# Fitting a minibinder to the helical face of a transposase

The binder covers a largely helical surface on an IS116/IS110/IS902 transposase C-terminal domain-containing protein from Bacillota. One target helix offers a long strip of aliphatic side chains, and beside it lie a patch of small residues, a cluster of tyrosines and scattered charges.

Target sequence: MADSVNLAMAFSIRVIRTVQEQLKALRKGIEDYLATIPQTLDSIPGIGPIFASGIVAELDVRQFKSHKEAAKYAGLAWTVHQSGKFTANRTRLILSGNRYLKYYMIEAANSVRVHDPVFAEYYAKKKAEPKEFAEGRVLALTARKLMRLVFYLLKTNRLYVPEGGIRQHA

The starting minibinder has 76 residues in three helices, with the first supplying most of the interface.

Starting sequence: QRRDSRDKRRALRLLVRAEVLVRFASSSSSSSSSFFSSFLLFVLHFARDLLSGKSKDFDAIDRLFDFFFRFFFRRR

Structure prediction before any mutation:
């Protein structure tokens, strides 16, 4: 009995270690690839090389006229929700768009709101609003705001400098 | 020239997608299914081939990753 449990545990630890080692190698390879591409997204506090790589890889800003089109492509746009006599000011994110980019933007926004005072203030302001009727609404709105900054930095290749650089064109 | 940049972007795209898929599968904390263990090693195998420049079948890998991503993120 105890020997069977010990063997199963040892096997599980080996699998976990193998996956962790391969993930480490994969992340290193992603960082090496990113280093060959001009970009400045990781100058945004809270965006690391993996999410910067994902956004760079999924979003070619040359294909969009504006950050609003890029946000729609990322699925960061809302539908009108109507049910019965209630006219919708309750809306949902669209189901179309690049789901990987959507994930990267939302996860990046969740990190940036912790590490950047402008996005922290925006997040707090939106969270305080009485219209909290959709799950993840505030974070999705923060991600849409972040897309404006991301789009600008990808177009211009400038560094994000919150204190004295870009006047928060985001 | 532009094809070079397109290939770099496509390779990077698949590498990051692989990293995300592995993270989702491995964050399934309870008893690991042997199916998910095989899936993780399979995805990491393709990621290694991409890093070494041996894989040329980007379309097949892309379709497979997209299928699994829809499976994990089917909500809205």
């Amino acid at each position: 009995m105890a020997d069977s449990v010990n063997l199963a545990m040892a096997f599980s630890i080996r699998v976990i270690r193998t996956v962790q080692e391969q993930l480490k190698a994969l992340r290193k390879g992603i960082e090496d690839y990113l280093a060959t591409i001009p970009q400045t997204l990781d100058s945004i506090p809270g965006i690391g090389p993996i999410f910067a790589s994902g956004i760079v890889a999924e979003l070619d800003v040359r294909q969009f006229k504006s950050h609003k089109e890029a946000a729609k492509y990322a699925g960061l746009a809302w539908t009108v929700h109507q049910s019965g006599k209630f006219t919708a000011n309750r809306t949902r994110l669209i189901l179309s768009g690049n789901r990987y980019l959507k994930y990267y933007m939302i996860e990046a926004a969740n990190s940036v709101r912790v590490h950047d005072p402008v996005f922290a203030e925006y997040y707090a302001k939106k969270k305080a609003e009485p219209k909290e009727f959709a799950e993840g609404r505030v974070l999705a709105l923060t991600a849409r705001k972040l897309m404006r900054l991301v789009f600008y930095l990808l177009k211009t290749n400038r560094l994000y400098v919150p204190e004295g650089g870009i006047r928060q064109h985001a | 020239q532009r094809r070079d940049s397109r290939d770099k972007r496509r390779a990077l795209r698949l590498l990051v997608r692989a990293e995300v898929l592995v993270r989702f599968a491995s964050s399934s904390s309870s008893s690991s299914s042997s199916f998910f263990s095989s899936f993780l090693l399979f995805v990491l195998h393709f990621a290694r081939d991409l890093l070494s420049g041996k894989s040329k079948d980007f379309d097949a890998i892309d379709r497979l990753f997209d299928f699994f991503f829809r499976f994990f993120f089917r909500r809205r």

All structures and binding effects here are computed, and none has been measured. Every swap is in the binder, and each mutant is built from and compared with the best design so far.

## Arg9Leu, Leu15Trp and Arg17Gln

Once leucine is adopted in place of Arg9, tryptophan in place of Leu15 and glutamine in place of Arg17, the binder is predicted to bind more loosely. Leu9 loses the hydrogen bond to the backbone of target Val56, Trp15 gives up target Tyr33, and Gln17 reduces a salt bridge with target Glu58 to a hydrogen bond. Any of these could be responsible.

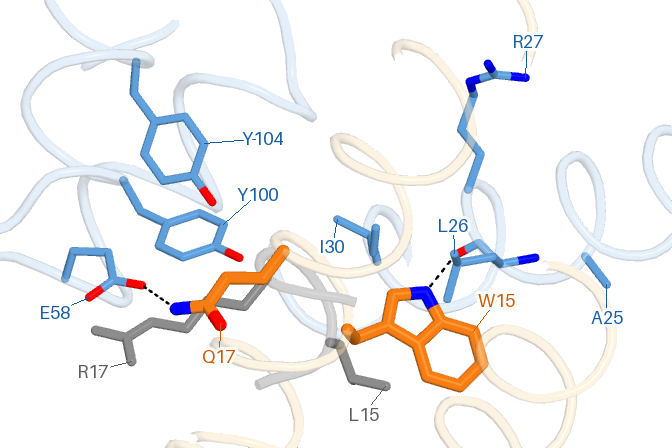
Tryptophan in place of Leu15 and glutamine in place of Arg17 near target Leu26, Ile30 and Glu58, with old side chains gray, new ones orange and target residues blue. Only one of the repeated predictions is pictured each time, with dashes for its possible hydrogen bonds; some don't hold up in repeat predictions, and the text doesn't count them.

## Arg13Met, Leu41Lys and Arg48Lys

Here's the takeaway for methionine in place of Arg13 and lysine in place of both Leu41 and Arg48: predicted binding holds steady. Methionine rests against target Glu58 as the arginine does, and the other two positions, on the second helix, have only glancing contacts to lose.

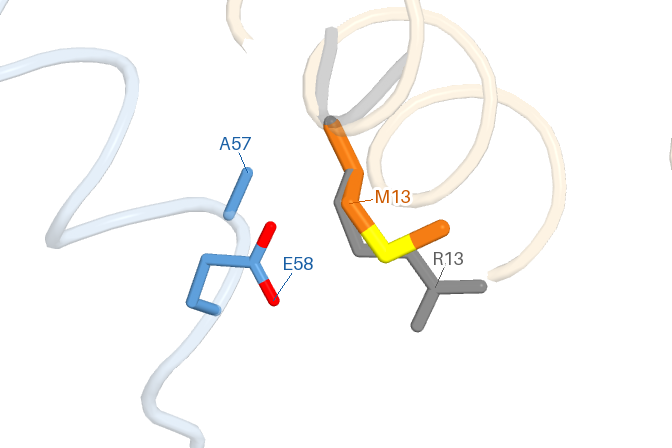
Methionine in place of Arg13, beside target Ala57 and Glu58.

## Arg23Gln and Arg48Ala

With glutamine in place of Arg23 and alanine in place of Arg48, affinity is expected to stay put. Gln23 removes a positive charge near target Arg27, but binder Glu19 and Leu51 lose contact with target Ile30 and Tyr33, respectively, perhaps offsetting any relief.

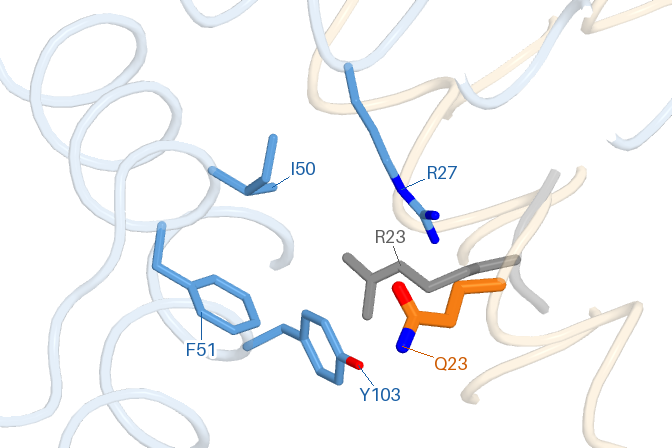
Glutamine in place of Arg23, near target Arg27 and Tyr103.

## Ser37Trp and Arg70Tyr

Once tryptophan stands in place of Ser37 and tyrosine in place of Arg70, the binder is predicted to bind as before. Trp37 reaches target Val15, Ile16 and Val19, while Tyr70 meets target Arg99 without the repulsion. Both look helpful, so the contacts don't explain the result.

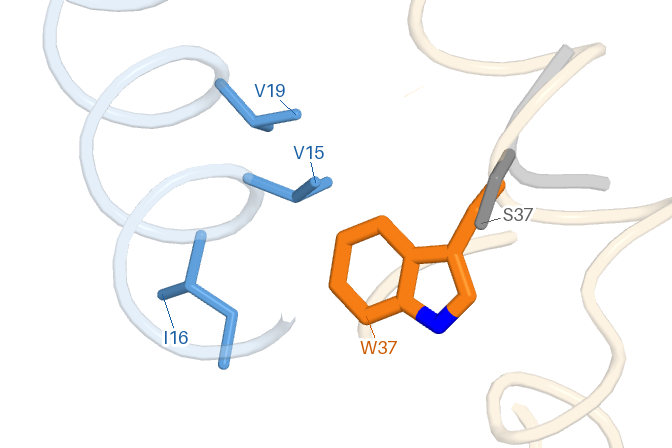
Tryptophan in place of Ser37, with target Val15, Ile16 and Val19.

## Val16Ala and Arg48Asn

The takeaway for alanine in place of Val16 and asparagine in place of Arg48 is that computed binding hardly moves. Ala16 gives up the valine's contacts with target Ile30, Ser53 and Gly54. New hydrogen bonds, from its backbone to target Tyr104 and from Asn48 to target Gln22, may compensate.

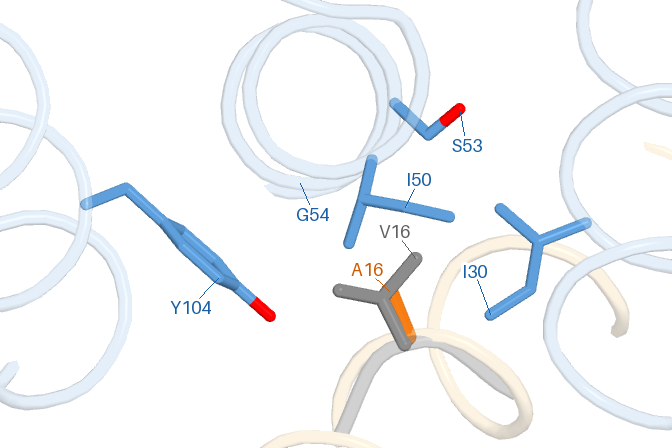
Alanine in place of Val16, among target Ile30, Ser53, Gly54 and Tyr104.

## Arg9His and Phe73Leu

Given histidine in place of Arg9 and leucine in place of Phe73, predicted affinity stays about the same. Position 9 moves its hydrogen bond along the target backbone from Val56 to Ala57, and position 73 trades target Tyr103 for Arg99. These may be roughly even exchanges.

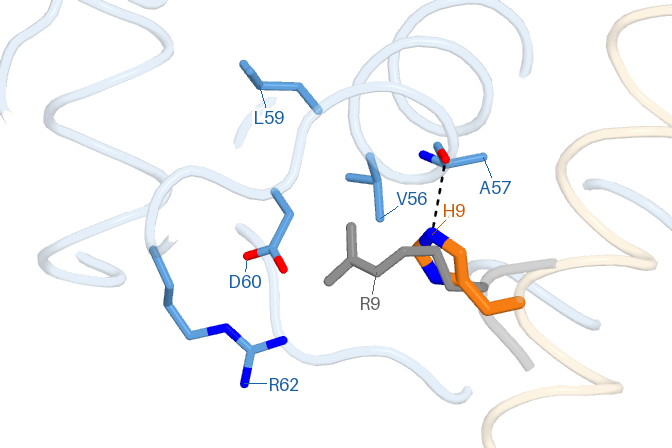
Histidine in place of Arg9, near target Val56, Ala57 and Asp60.

## Val16Ile and Leu41Val

Once it carries isoleucine in place of Val16 and valine in place of Leu41, the binder is modelled to hold on more loosely. Ile16 keeps the same partners, but nearby Glu19 loses target Leu26 and Ile30, suggesting that the extra bulk disturbs the fit. Position 41 loses only a faint touch on target Thr18.

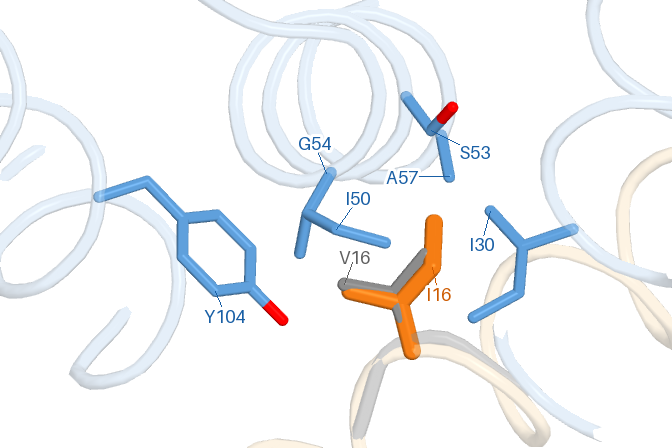
Isoleucine in place of Val16, facing target Ile30, Ser53, Gly54 and Tyr104.

## Val16Leu and Phe69Val

For leucine in place of Val16 and valine in place of Phe69, the prediction is that binding deteriorates. Leu16 loses target Gly54, and binder Leu12 comes away from target Ser53, which could again reflect crowding. However, the smaller Val69 also fails to reach target Arg99, so the cause is unresolved.

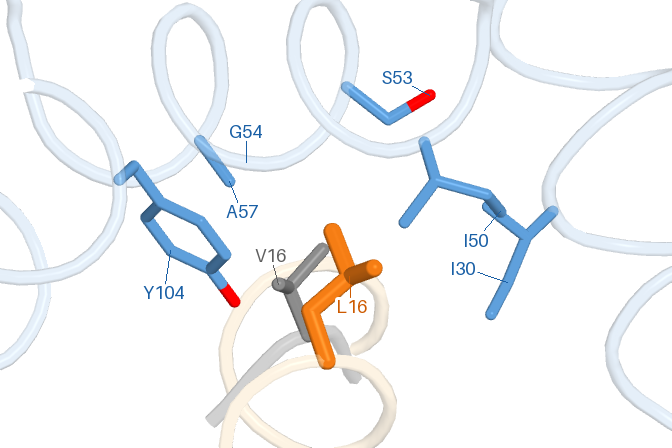
Leucine in place of Val16, with target Ile30, Ser53, Gly54 and Tyr104.

## Leu15Glu and Ala18Trp

With glutamate in place of Leu15 and tryptophan in place of Ala18, affinity is expected to decrease. Glu15 keeps target Leu26 but loses target Ile30 and Tyr33. Setting a carboxylate against this greasy strip plausibly costs more than Trp18 recovers against target Gln22, Leu23 and Leu26.

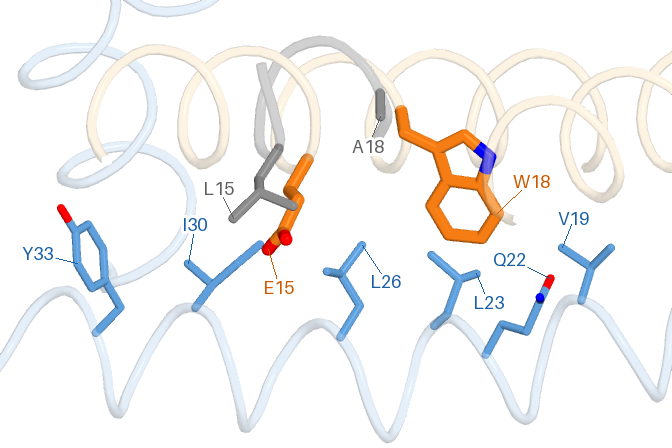
Glutamate in place of Leu15 and tryptophan in place of Ala18, along target Gln22, Leu23, Leu26 and Ile30.

## Lys8Arg and Arg9Gln

Once arginine is adopted in place of Lys8 and glutamine in place of Arg9, the binder is predicted to bind much as before. Arg8 settles against target Tyr33, possibly making up for position 9's lost hydrogen bond to target Val56. The starting design remains the best design so far.

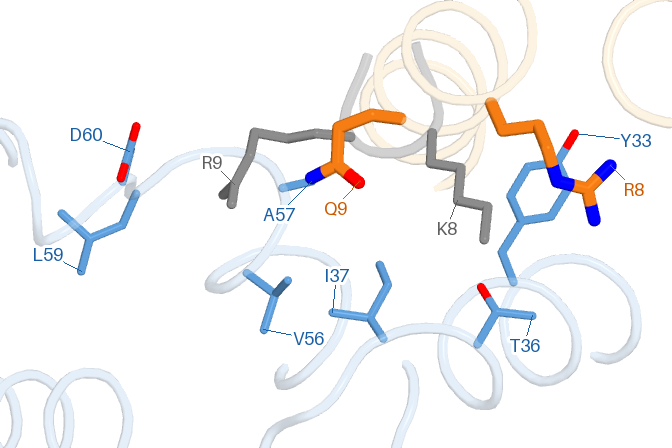
Arginine in place of Lys8 and glutamine in place of Arg9, near target Tyr33, Ile37 and Val56.

## Ser32Gly and Phe73Tyr

Here's the takeaway for glycine in place of Ser32 and tyrosine in place of Phe73: predicted binding improves. The contacts offer no clear reason. Position 32 lies in a loop with no lasting hold on the target, and either ring at 73 leans on target Tyr103. Both swaps are carried forward.

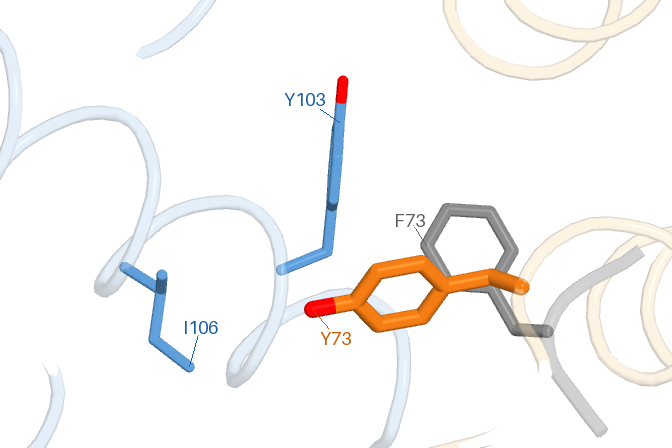
Tyrosine in place of Phe73, beside target Tyr103 and Ile106.

## Arg13His, Asp66Arg and Arg76Lys

Given histidine in place of Arg13, arginine in place of Asp66 and lysine in place of Arg76, affinity is expected to fall sharply. His13 only grazes target Ala57 and Glu58, which the arginine lies against, and binder Leu12 loses target Ser53. Positions 66 and 76 have little contact either way, so a loosened first helix is one possible cause, though the charge reversal could also matter.

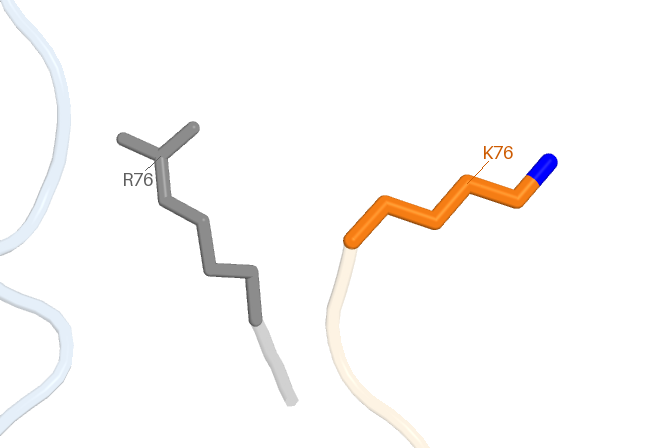
Lysine in place of Arg76, with the old binder overlaid on the new pose and no target residue near enough to draw.

## Arg23Lys and Leu44Lys

Once lysine stands in place of both Arg23 and Leu44, the binder is predicted to bind more tightly. Lys23 remains near the positive charge of target Arg27 but now meets target Leu23, while Lys44 largely surrenders the leucine's contacts with target Val19 and Gln22. Binder Ala18 and Glu19 gain contacts as Leu15, Ala47 and Leu51 lose some, suggesting that the helices reseat. Both lysines are kept.

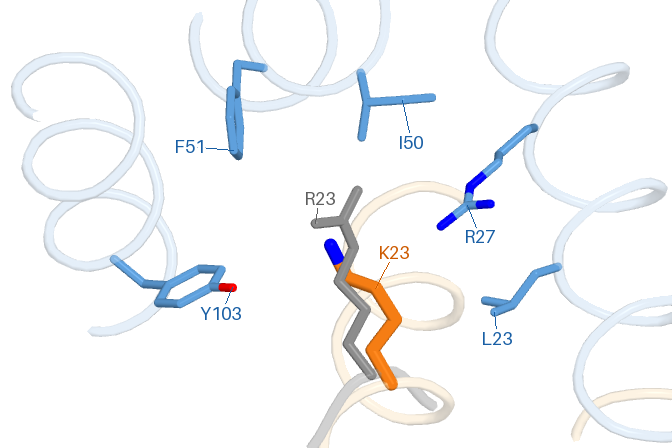
Lysine in place of Arg23, near target Leu23, Arg27 and Tyr103.

## Arg9Tyr, Val16Thr and Arg70Asp

With tyrosine in place of Arg9, threonine in place of Val16 and aspartate in place of Arg70, affinity is expected to increase. Tyr9 exchanges a hydrogen bond for packing against target Ile37 and Val56. Thr16, about the size of valine, keeps target Ile30, Ser53 and Gly54, and its backbone hydrogen-bonds to target Tyr104. Asp70 turns repulsion from target Arg99 into a salt bridge. Each could contribute, and all three are carried forward.

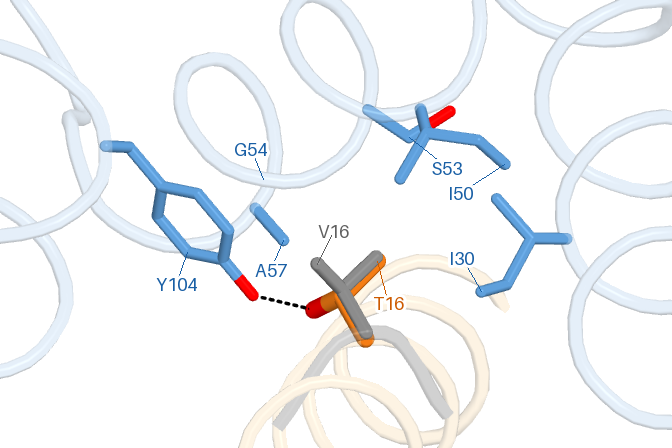
Threonine in place of Val16, among target Ile30, Ser53, Gly54 and Tyr104.

## Val20Ala and Lys44Leu

The takeaway for alanine in place of Val20 and leucine in place of Lys44 is that computed binding deteriorates greatly. Ala20 still touches target Tyr100 and Tyr103 but no longer reaches Tyr104, possibly leaving a gap among the rings. Leu44 regains its contacts, yet partly reverses the earlier rearrangement around binder Ala18 and Glu19. Either swap could be costly, and neither is kept.

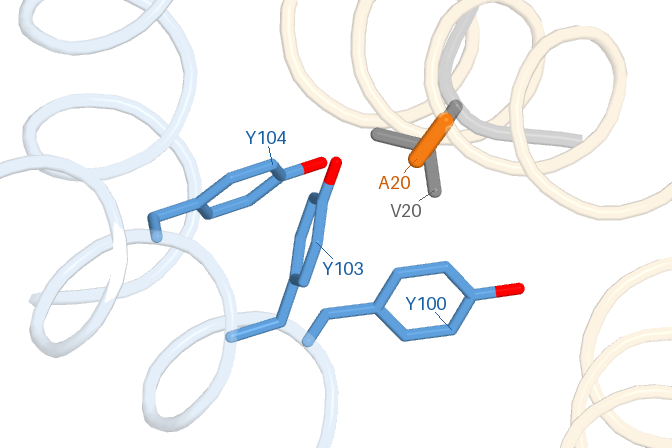
Alanine in place of Val20, facing target Tyr100, Tyr103 and Tyr104.

## What this target wants from a binder

The best design overall carries Tyr9, Thr16, Lys23, Gly32, Lys44, Asp70 and Tyr73. It is predicted to bind far better than the start, and its interface is modelled with confidence.

Final sequence: QRRDSRDKYRALRLLTRAEVLVKFASSSSSSGSSFFSSFLLFVKHFARDLLSGKSKDFDAIDRLFDFFFDFFYRRR

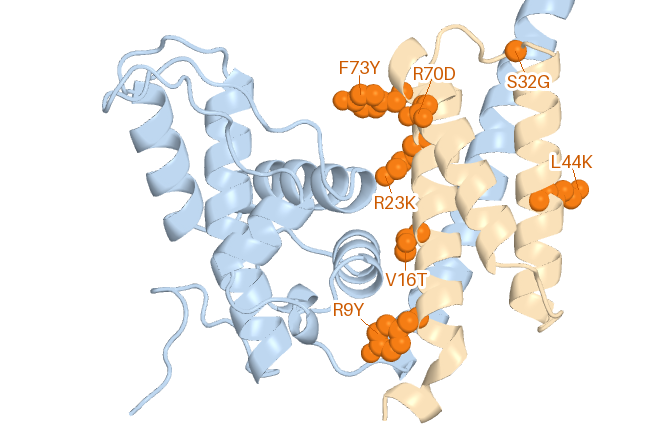
The final complex, with the target pale blue, the binder pale orange and side chains that differ from the start as orange spheres.

The predictions favor a closely seated first helix, with hydrophobic Leu12 and Leu15 against target Ile30 and Tyr33, and Val20 in the target's tyrosine cluster. Around them, Arg17 pairs with target Glu58, Glu19 pairs with target Arg27, and position 13 suits a long side chain. On the third helix, the favored design sets aromatic Phe69 against target Arg99 and Tyr100, with acidic Asp66 and Asp70 bridging to that arginine. It also has tyrosine at 9 and lysines at 23 and 44, while position 48 appears tolerant.

Because every mutant combines swaps, these preferences remain inferences. The predictions favor keeping binder position 16 no larger than valine or threonine, and avoiding a charge or bulky ring at 15, shorter side chains at 13 and 20, and a positive charge at 66.